Researcher: The target is the secretion system C-terminal sorting domain-containing protein from Cytophaga: MSISTSLGHFIDLQLFANSYQLVNIKVYNLIGEKKLSLWEELNKGENKISIDVSGLSKGTYRITISYLNEKLKEERFTLY

The starting antibody Fv, numbered sequentially along each chain, is: VH: QVQLVESGGGVVQPGRSLRLSCAASGFVFSIKALHWIRQSPGKGLEWVAIIDLSIDKEYYADSVKGRFTISRDNSKNTLYLQMNSLRAEDTAVYYCAKQDYDRRRRTIFIDVWGQGTTVTVSS VL: DIQMTQSPSTLSTSVGDRVTITCRASQSVEKWLAWYQQKPGKAPKLLIYKASTLQSGVPSRFSGSGSGTEFTLTISSLQPDDFATYYCQQSDSGFTFGQGTKLEIK

A model of the two together, with the target as the first chain:
């Protein structure tokens, strides 16, 4: 998984999936407060997912990709 | 029209086993997540298990983990719940239910339920 | 685990009344909340998902609102067909149902 910041208040996730699947994407601040939660559909192969983070303050965040409380991936990113 | 029809309920003694079936029609069975959800007077509605048919993964509520197994037969469009080591607190109406995904709103939801099948566990 | 608490447990009401049912989550579930209607001897029927999205075929007198920990289901003008038990359910972290609210004829 890789994360980049797009112009105009988005982050872009790049995710690989072995098959079609639904995932839950959550964003937390560093004190563990959940700031975003959404369900996203992944197709087989490479997936590019844009998430609107315009409502988030500057700072460092933790993003998790999970399914039914099984954490699949976790990364950090910083909004400047 | 999506239909889910449960069967296999009955009266059994504690410690025994029972297998529930859910016959599905009206949607592409192999790509949807399906749930078992039970309802009892004591605990109300309680989620039991899910199988995500697109990735062939299953998850269970802690109260049934190790005793219940969710499975499927794609050739018959049928979902199963194998219930072993049954206890009195497993007494409930058992529903199967279909999950869907709203792409525009980026959310899951449970859109269709079967009519249920009753399991009674008593001495 | 996320606990879902509905109020009231039972509501006596009349045809034509405006009805409001509340659901509170023990921690934020964002907007991942659904409402179901259940009549005796029948399965639950989905009314609303994502807090406020009306399911296809559900009458427009039903509406939902809220986010985070507080949610409401509103019936703007109660019809005879609306006497039933209503459940909320979160899907942010696992799946948890409220204990239900029974609407009874006054």
């Amino acid at each position: 998984m890789s994360i980049s910041t797009s112009l105009g208040h988005f982050i872009d996730l790049q995710l690989f999936a072995n098959s079609y699947q639904l995932v839950n994407i959550k964003v937390y601040n560093l004190i563990g407060e959940k700031k975003l939660s959404l369900w996203e559909e992944l197709n087989k192969g490479e997936n590019k997912i844009s998430i609107d983070v315009s409502g988030l303050s500057k700072g460092t965040y933790r993003i998790t990709i999970s399914y039914l409380n099984e954490k699949l991936k976790e990364e950090r990113f910083t909004l400047y | 029209q999506v239909q889910l029809v449960e069967s296999g309920g009955g009266v059994v003694q504690p410690g025994r086993s029972l297998r529930l079936s859910c016959a599905a029609s009206g949607f592409v069975f192999s790509i949807k997540a399906l749930h078992w959800i039970r309802q009892s007077p004591g605990k109300g509605l309680e989620w039991v298990a899910i199988i995500d048919l697109s990735i062939d993964k299953e998850y269970y509520a802690d109260s049934v983990k190790g005793r219940f197994t969710i499975s499927r037969d794609n050739s018959k469009n049928t979902l199963y719940l194998q219930m072993n080591s049954l206890r009195a607190e497993d007494t409930a109406v058992y529903y199967c239910a279909k999950q869907d995904y709203d792409r525009r709103r980026r959310t899951i939801f449970i859109d269709v339920w079967g009519q249920g099948t009753t399991v009674t566990v008593s001495s | 685990d996320i606990q879902m608490t509905q109020s009231p447990s039972t509501l006596s009401t009349s045809v034509g009344d405006r009805v409001t049912i509340t659901c509170r989550a023990s921690q934020s579930v964002e907007k991942w909340l659904a409402w179901y209607q259940q009549k005796p001897g029948k399965a639950p029927k989905l009314l609303i998902y994502k807090a406020s999205t009306l399911q296809s075929g559900v009458p427009s007198r039903f509406s939902g609102s809220g986010s985070g920990t507080e949610f409401t289901l509103t019936i703007s003008s109660l019809q005879p067909d609306d006497f039933a038990t209503y459940y909320c359910q979160q899907s942010d972290s696992g799946f948890t149902f409220g204990q239900g609210t029974k609407l009874e004829i006054k």

Modeller: All structures and outcomes here are predicted by a model, and none is measured.

Researcher: The first round is L:S93D, in the light chain's CDR-L3. The serine just grazes target N69. What happens?

Modeller: Predicted binding is about the same, so the baseline stays. The aspartate finds no lasting partner, and the serine probably has little to lose.

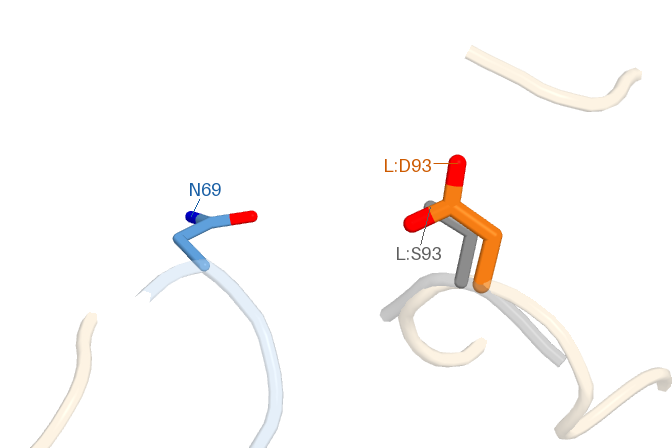
L:S93D beside target N69, with the old side chain gray, the new one orange and the target blue. Only one of the repeated predictions is pictured each time, with dashes for its possible hydrogen bonds; the discussion ignores those that don't recur across predictions.

Researcher: What about H:K57Q, in the heavy chain's CDR-H2? The lysine forms a salt bridge with target E70.

Modeller: That is predicted to diminish binding. Glutamine makes no stable contact, and H:D52 stops packing against target Y67. The missing positive charge is a likely cause.

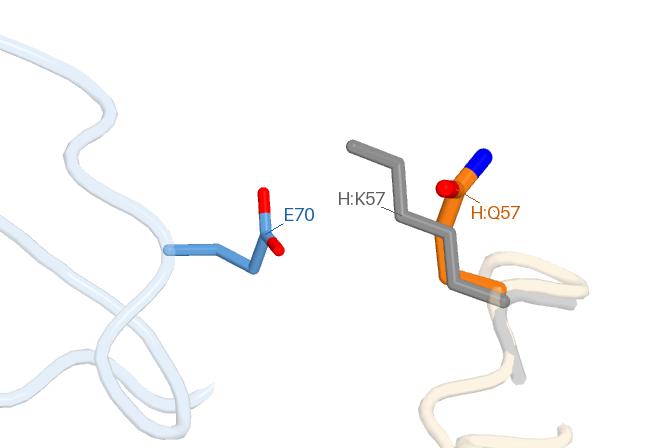
H:K57Q with target E70.

Researcher: Nearby, H:Y59 lies against target Y67, L68 and E70 and hydrogen-bonds to E70. How does H:Y59W fare?

Modeller: It comes out roughly level and is not kept. Tryptophan covers Y67 and L68 but loses E70, suggesting that the hydrogen bond is dispensable.

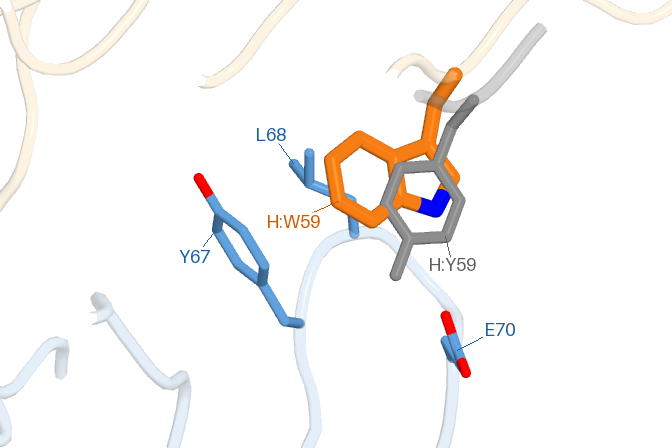
H:Y59W with target Y67, L68 and E70.

Researcher: Next is H:R106F/L:D92T. The CDR-H3 arginine touches target L38, forms a salt bridge with E40 and hydrogen-bonds to the W39 and S50 backbones. The aspartate bonds to target K26 through its backbone, to K34 by charge and to S37 by a hydrogen bond.

Modeller: This is expected to be a far weaker binder, with no reliable placement on the target. Removing two salt bridges may explain it, though neither substitution can be singled out.

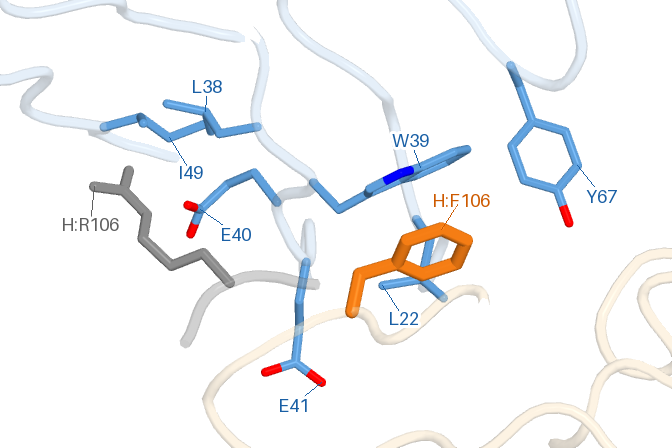
H:R106F overlaid on the baseline pose, near target L38, W39 and E40.

Researcher: And H:S54W/H:R106V? The same arginine changes, along with a CDR-H2 serine that rests on target Y20 and hydrogen-bonds to its backbone.

Modeller: The pair comes out behind in the prediction, and its pose is uncertain. Both variants lacking the arginine suffer, which hints that it matters, but each carries a second substitution.

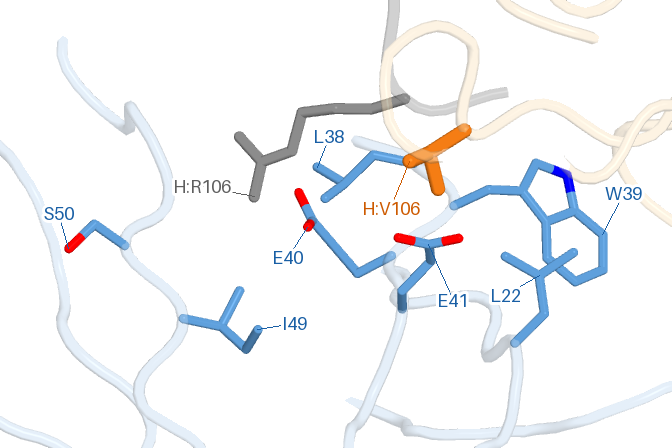
H:R106V near target L38, W39, E40 and S50.

Researcher: How about L:D92E alone, lengthening the acid that meets target K26, K34 and S37?

Modeller: It is predicted to boost binding and becomes the baseline. Glutamate forms salt bridges with both lysines and keeps the S37 hydrogen bond. Its reach plausibly helps here, even though L:S28 and L:W32 each lose a hydrogen bond involving backbone.

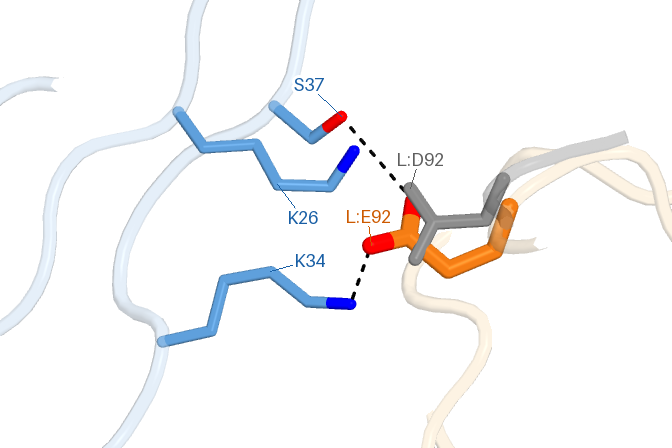
L:D92E with target K26, K34 and S37.

Researcher: Next door, L:S91 has no consistent contact with the target. What does L:S91D do?

Modeller: It falls far behind in the prediction, with no dependable pose. Lost serine contacts cannot explain that. A charge may be costly in a confined spot beside L:E92.

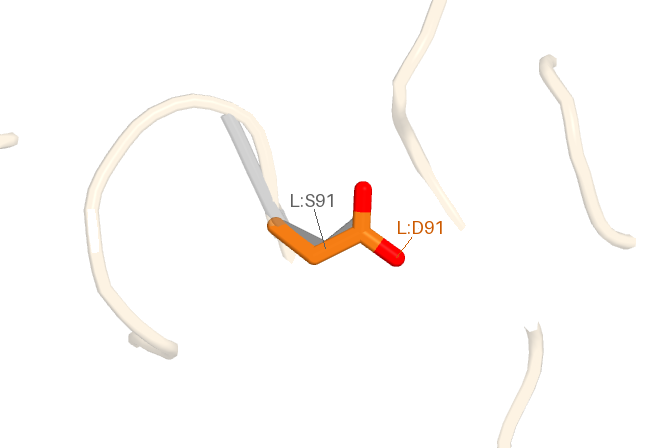
L:S91D, with no target residue near enough to draw.

Researcher: Now H:I31S/H:S54I. The CDR-H1 isoleucine brushes target Y20, and the serine bonds to that residue's backbone.

Modeller: Expect a weaker binder. H:S31 loses touch, while H:I54 lies against Y20 without the hydrogen bond. H:I50 also loses its packing on target L68, and H:I55 on Q21 and Y67. CDR-H2 may sit less well, though either substitution could be responsible.

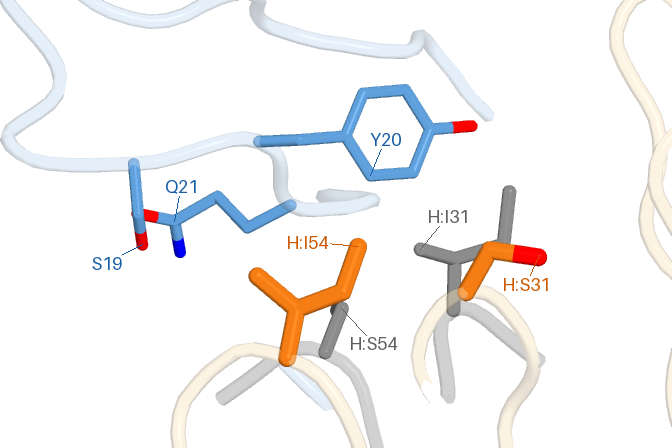
H:I31S/H:S54I with target S19, Y20 and Q21.

Researcher: In CDR-H3, H:I108 packs against target W39. What comes of H:I108L?

Modeller: It is predicted to diminish binding sharply. Yet leucine keeps W39 and adds target L22, so the contacts do not explain the drop. Isoleucine's branching close to the backbone may help shape the loop.

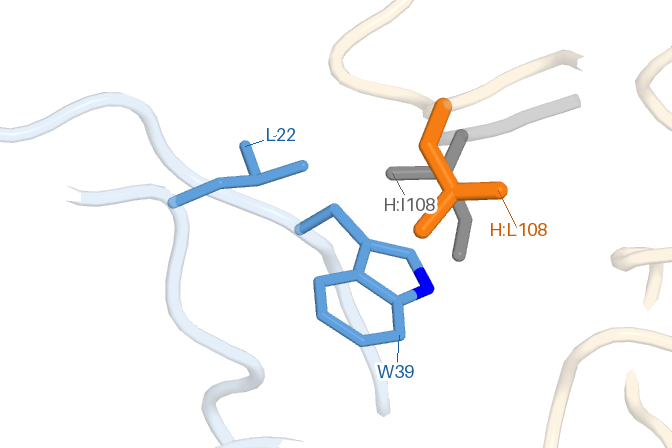
H:I108L with target L22 and W39.

Researcher: The same loop carries H:Y101T/H:R103K. The tyrosine spans target L22, W39, E40 and E41, with hydrogen bonds to their strand's backbone at W39 and E41. The arginine forms a salt bridge with E41.

Modeller: This pair is expected to be a much weaker binder, and its position is unresolved. Threonine cannot cover a ring's area, and lysine offers fewer hydrogen bonds than arginine. Either could contribute.

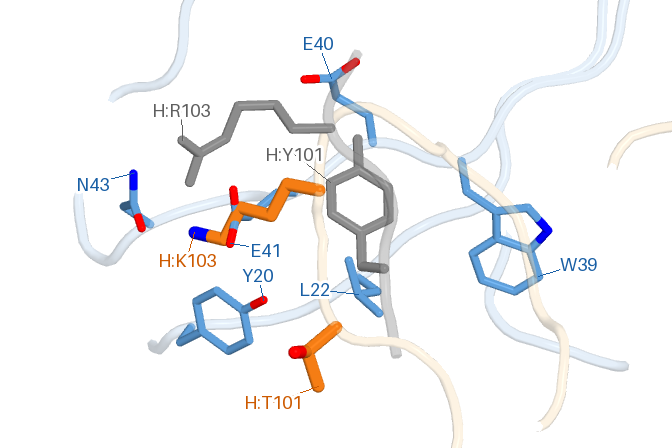
H:Y101T/H:R103K overlaid on the baseline pose, near target L22, W39, E40 and E41.

Researcher: What about H:Y59L/L:S28W? The tyrosine contacts target Y67, L68 and E70, while the CDR-L1 serine skims K34.

Modeller: Predicted binding hardly moves, and the baseline holds. Leucine settles against target L68 and N69, and tryptophan still only skims K34. Covering L68 may be enough at H:59.

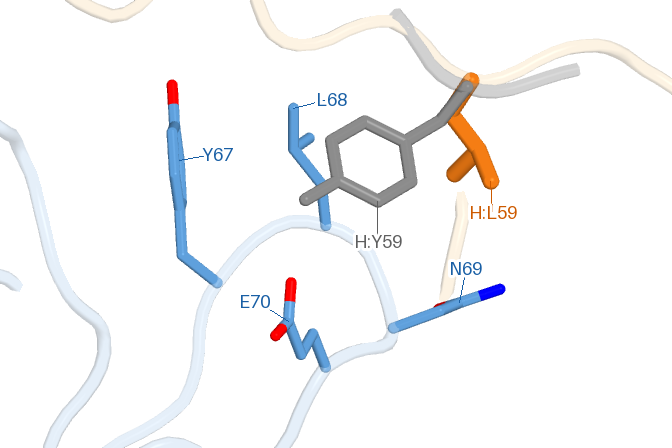
H:Y59L with target Y67, L68, N69 and E70.

Researcher: Also in CDR-L1, L:W32 lies against target S37 and L38 and hydrogen-bonds to S37. How does L:W32N do?

Modeller: It comes out ahead in the prediction and is carried forward. Asparagine makes only glancing contact with S37, while L:S28 regains its backbone bond to target K34 and L:E30 loses a bond to S37. The contacts give no clear reason, although removing bulk might let the loop settle.

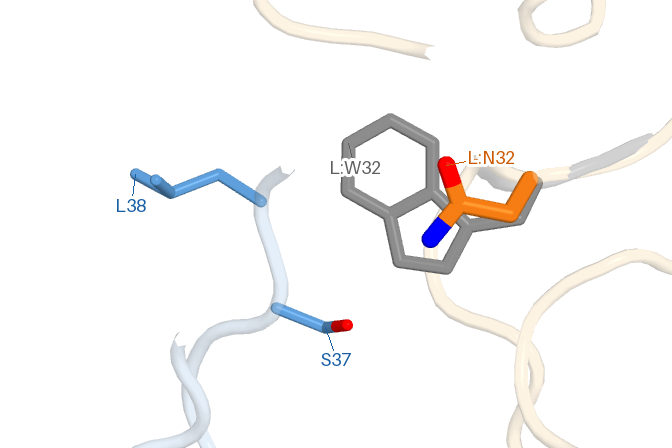
L:W32N with target S37 and L38.

Researcher: On this baseline, L:S91 lightly touches target W39. What of L:S91Y?

Modeller: The substitution is predicted to diminish binding, so it is set aside. The ring packs against W39, and L:N32 gains a hydrogen bond to target S37, which leaves the decline unexplained.

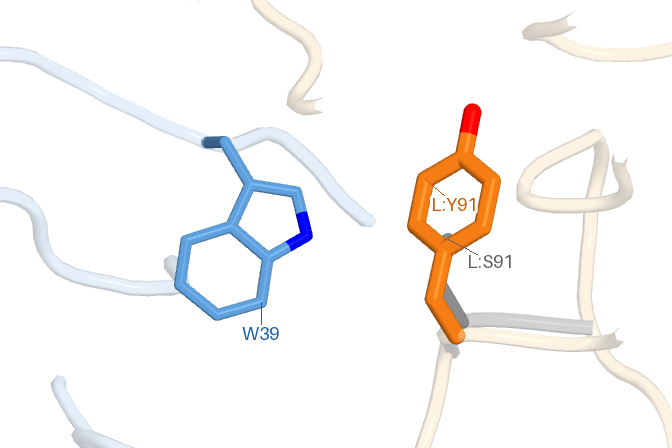
L:S91Y with target W39.

Researcher: Then H:I108T/L:F95L. The isoleucine rests on target W39, and the CDR-L3 phenylalanine on L68.

Modeller: They come out behind in the prediction. Threonine still meets W39, but L:L95 no longer holds L68. H:I55 loses target Q21 and H:Y59 loses Y67, although H:K32 gains Y20. Reduced hydrophobic cover is a plausible cause, at either site or both.

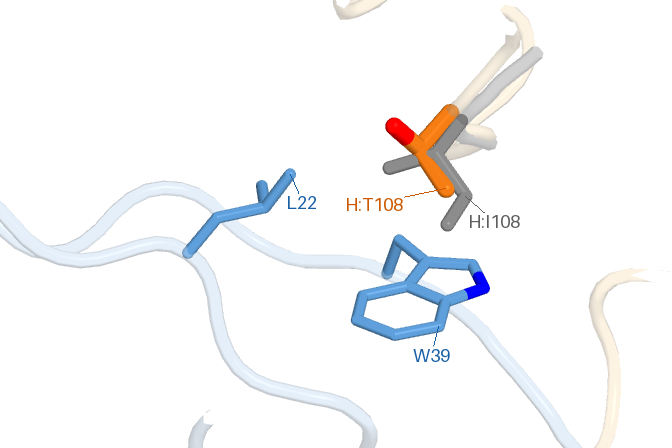
H:I108T with target L22 and W39.

Researcher: And L:S91Y/L:E92D? The serine grazes target W39. The glutamate lies against K26 and K34, with a salt bridge to K34 and a hydrogen bond to S37.

Modeller: This is expected to be a stronger binder and becomes the baseline. L:Y91 packs against W39 and now hydrogen-bonds to it through its own backbone. L:D92 forms salt bridges with both lysines, a backbone bond to K26 and a hydrogen bond to S37. L:N32 and L:K50 also bond to S37, while H:K57 loses its salt bridge with target E70.

The same tyrosine falls behind next to glutamate, so the shorter acid may let the loop accommodate the ring. Aspartate alone is untested on the L:N32 background.

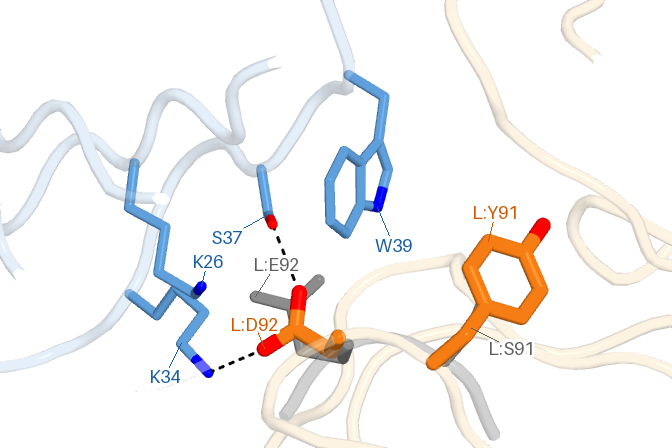
L:S91Y/L:E92D with target K26, K34, S37 and W39.

Researcher: What about H:Y59W/L:S93A? The tyrosine still meets target Y67, L68 and E70, and the serine brushes K26, K34 and N69.

Modeller: The prediction is essentially unchanged, so the baseline stands. Tryptophan contacts L68 and N69, and alanine has no regular partner. L:Y91 loses its backbone bond and L:F95 its contact with L68, apparently at little net cost.

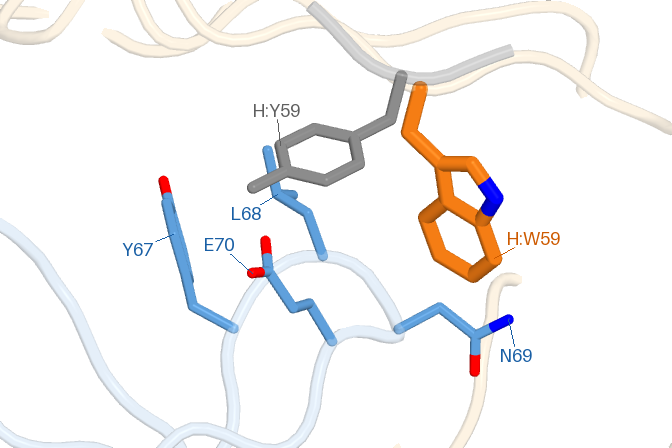
H:Y59W with target Y67, L68, N69 and E70.

Researcher: Which design is best overall?

Modeller: The one carrying L:W32N/L:S91Y, with L:D92 restored. It comes out far ahead of the start in the prediction, with a confidently modelled interface: VH: QVQLVESGGGVVQPGRSLRLSCAASGFVFSIKALHWIRQSPGKGLEWVAIIDLSIDKEYYADSVKGRFTISRDNSKNTLYLQMNSLRAEDTAVYYCAKQDYDRRRRTIFIDVWGQGTTVTVSS VL: DIQMTQSPSTLSTSVGDRVTITCRASQSVEKNLAWYQQKPGKAPKLLIYKASTLQSGVPSRFSGSGSGTEFTLTISSLQPDDFATYYCQQYDSGFTFGQGTKLEIK

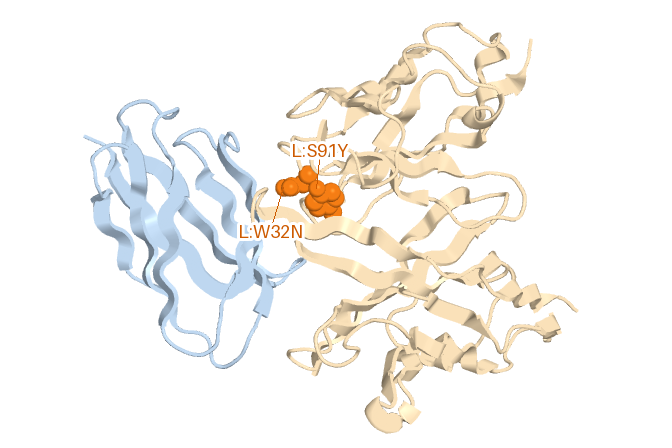
The final complex, with the target pale blue, the binder pale orange and side chains differing from the start as orange spheres.

Researcher: So what does this target want from a binder?

Modeller: The predictions favor a close fit along the target strand from S37 to E41. Around target W39, that means aromatic H:Y101 and L:Y91, and isoleucine specifically at H:108. Arginines at H:103 and H:106 meet target E41 and E40, though neither is tested alone. Target K26 and K34 suit an acid at L:92, with aspartate preferred beside L:Y91 and glutamate in the starting context. Near target S37, small polar L:N32 is favored over tryptophan.

The predictions also support keeping the hydroxyl of H:S54 by target Y20 and hydrophobic cover on L68 from H:I50, H:59 and L:F95. H:59 tolerates tryptophan or leucine, and L:93 appears permissive. They argue against an acid at L:91, glutamine at H:57, leucine at H:108 and trading away the CDR-H3 tyrosine and arginines. Extra contacts alone do not ensure better predicted binding, and neighboring substitutions are best judged together.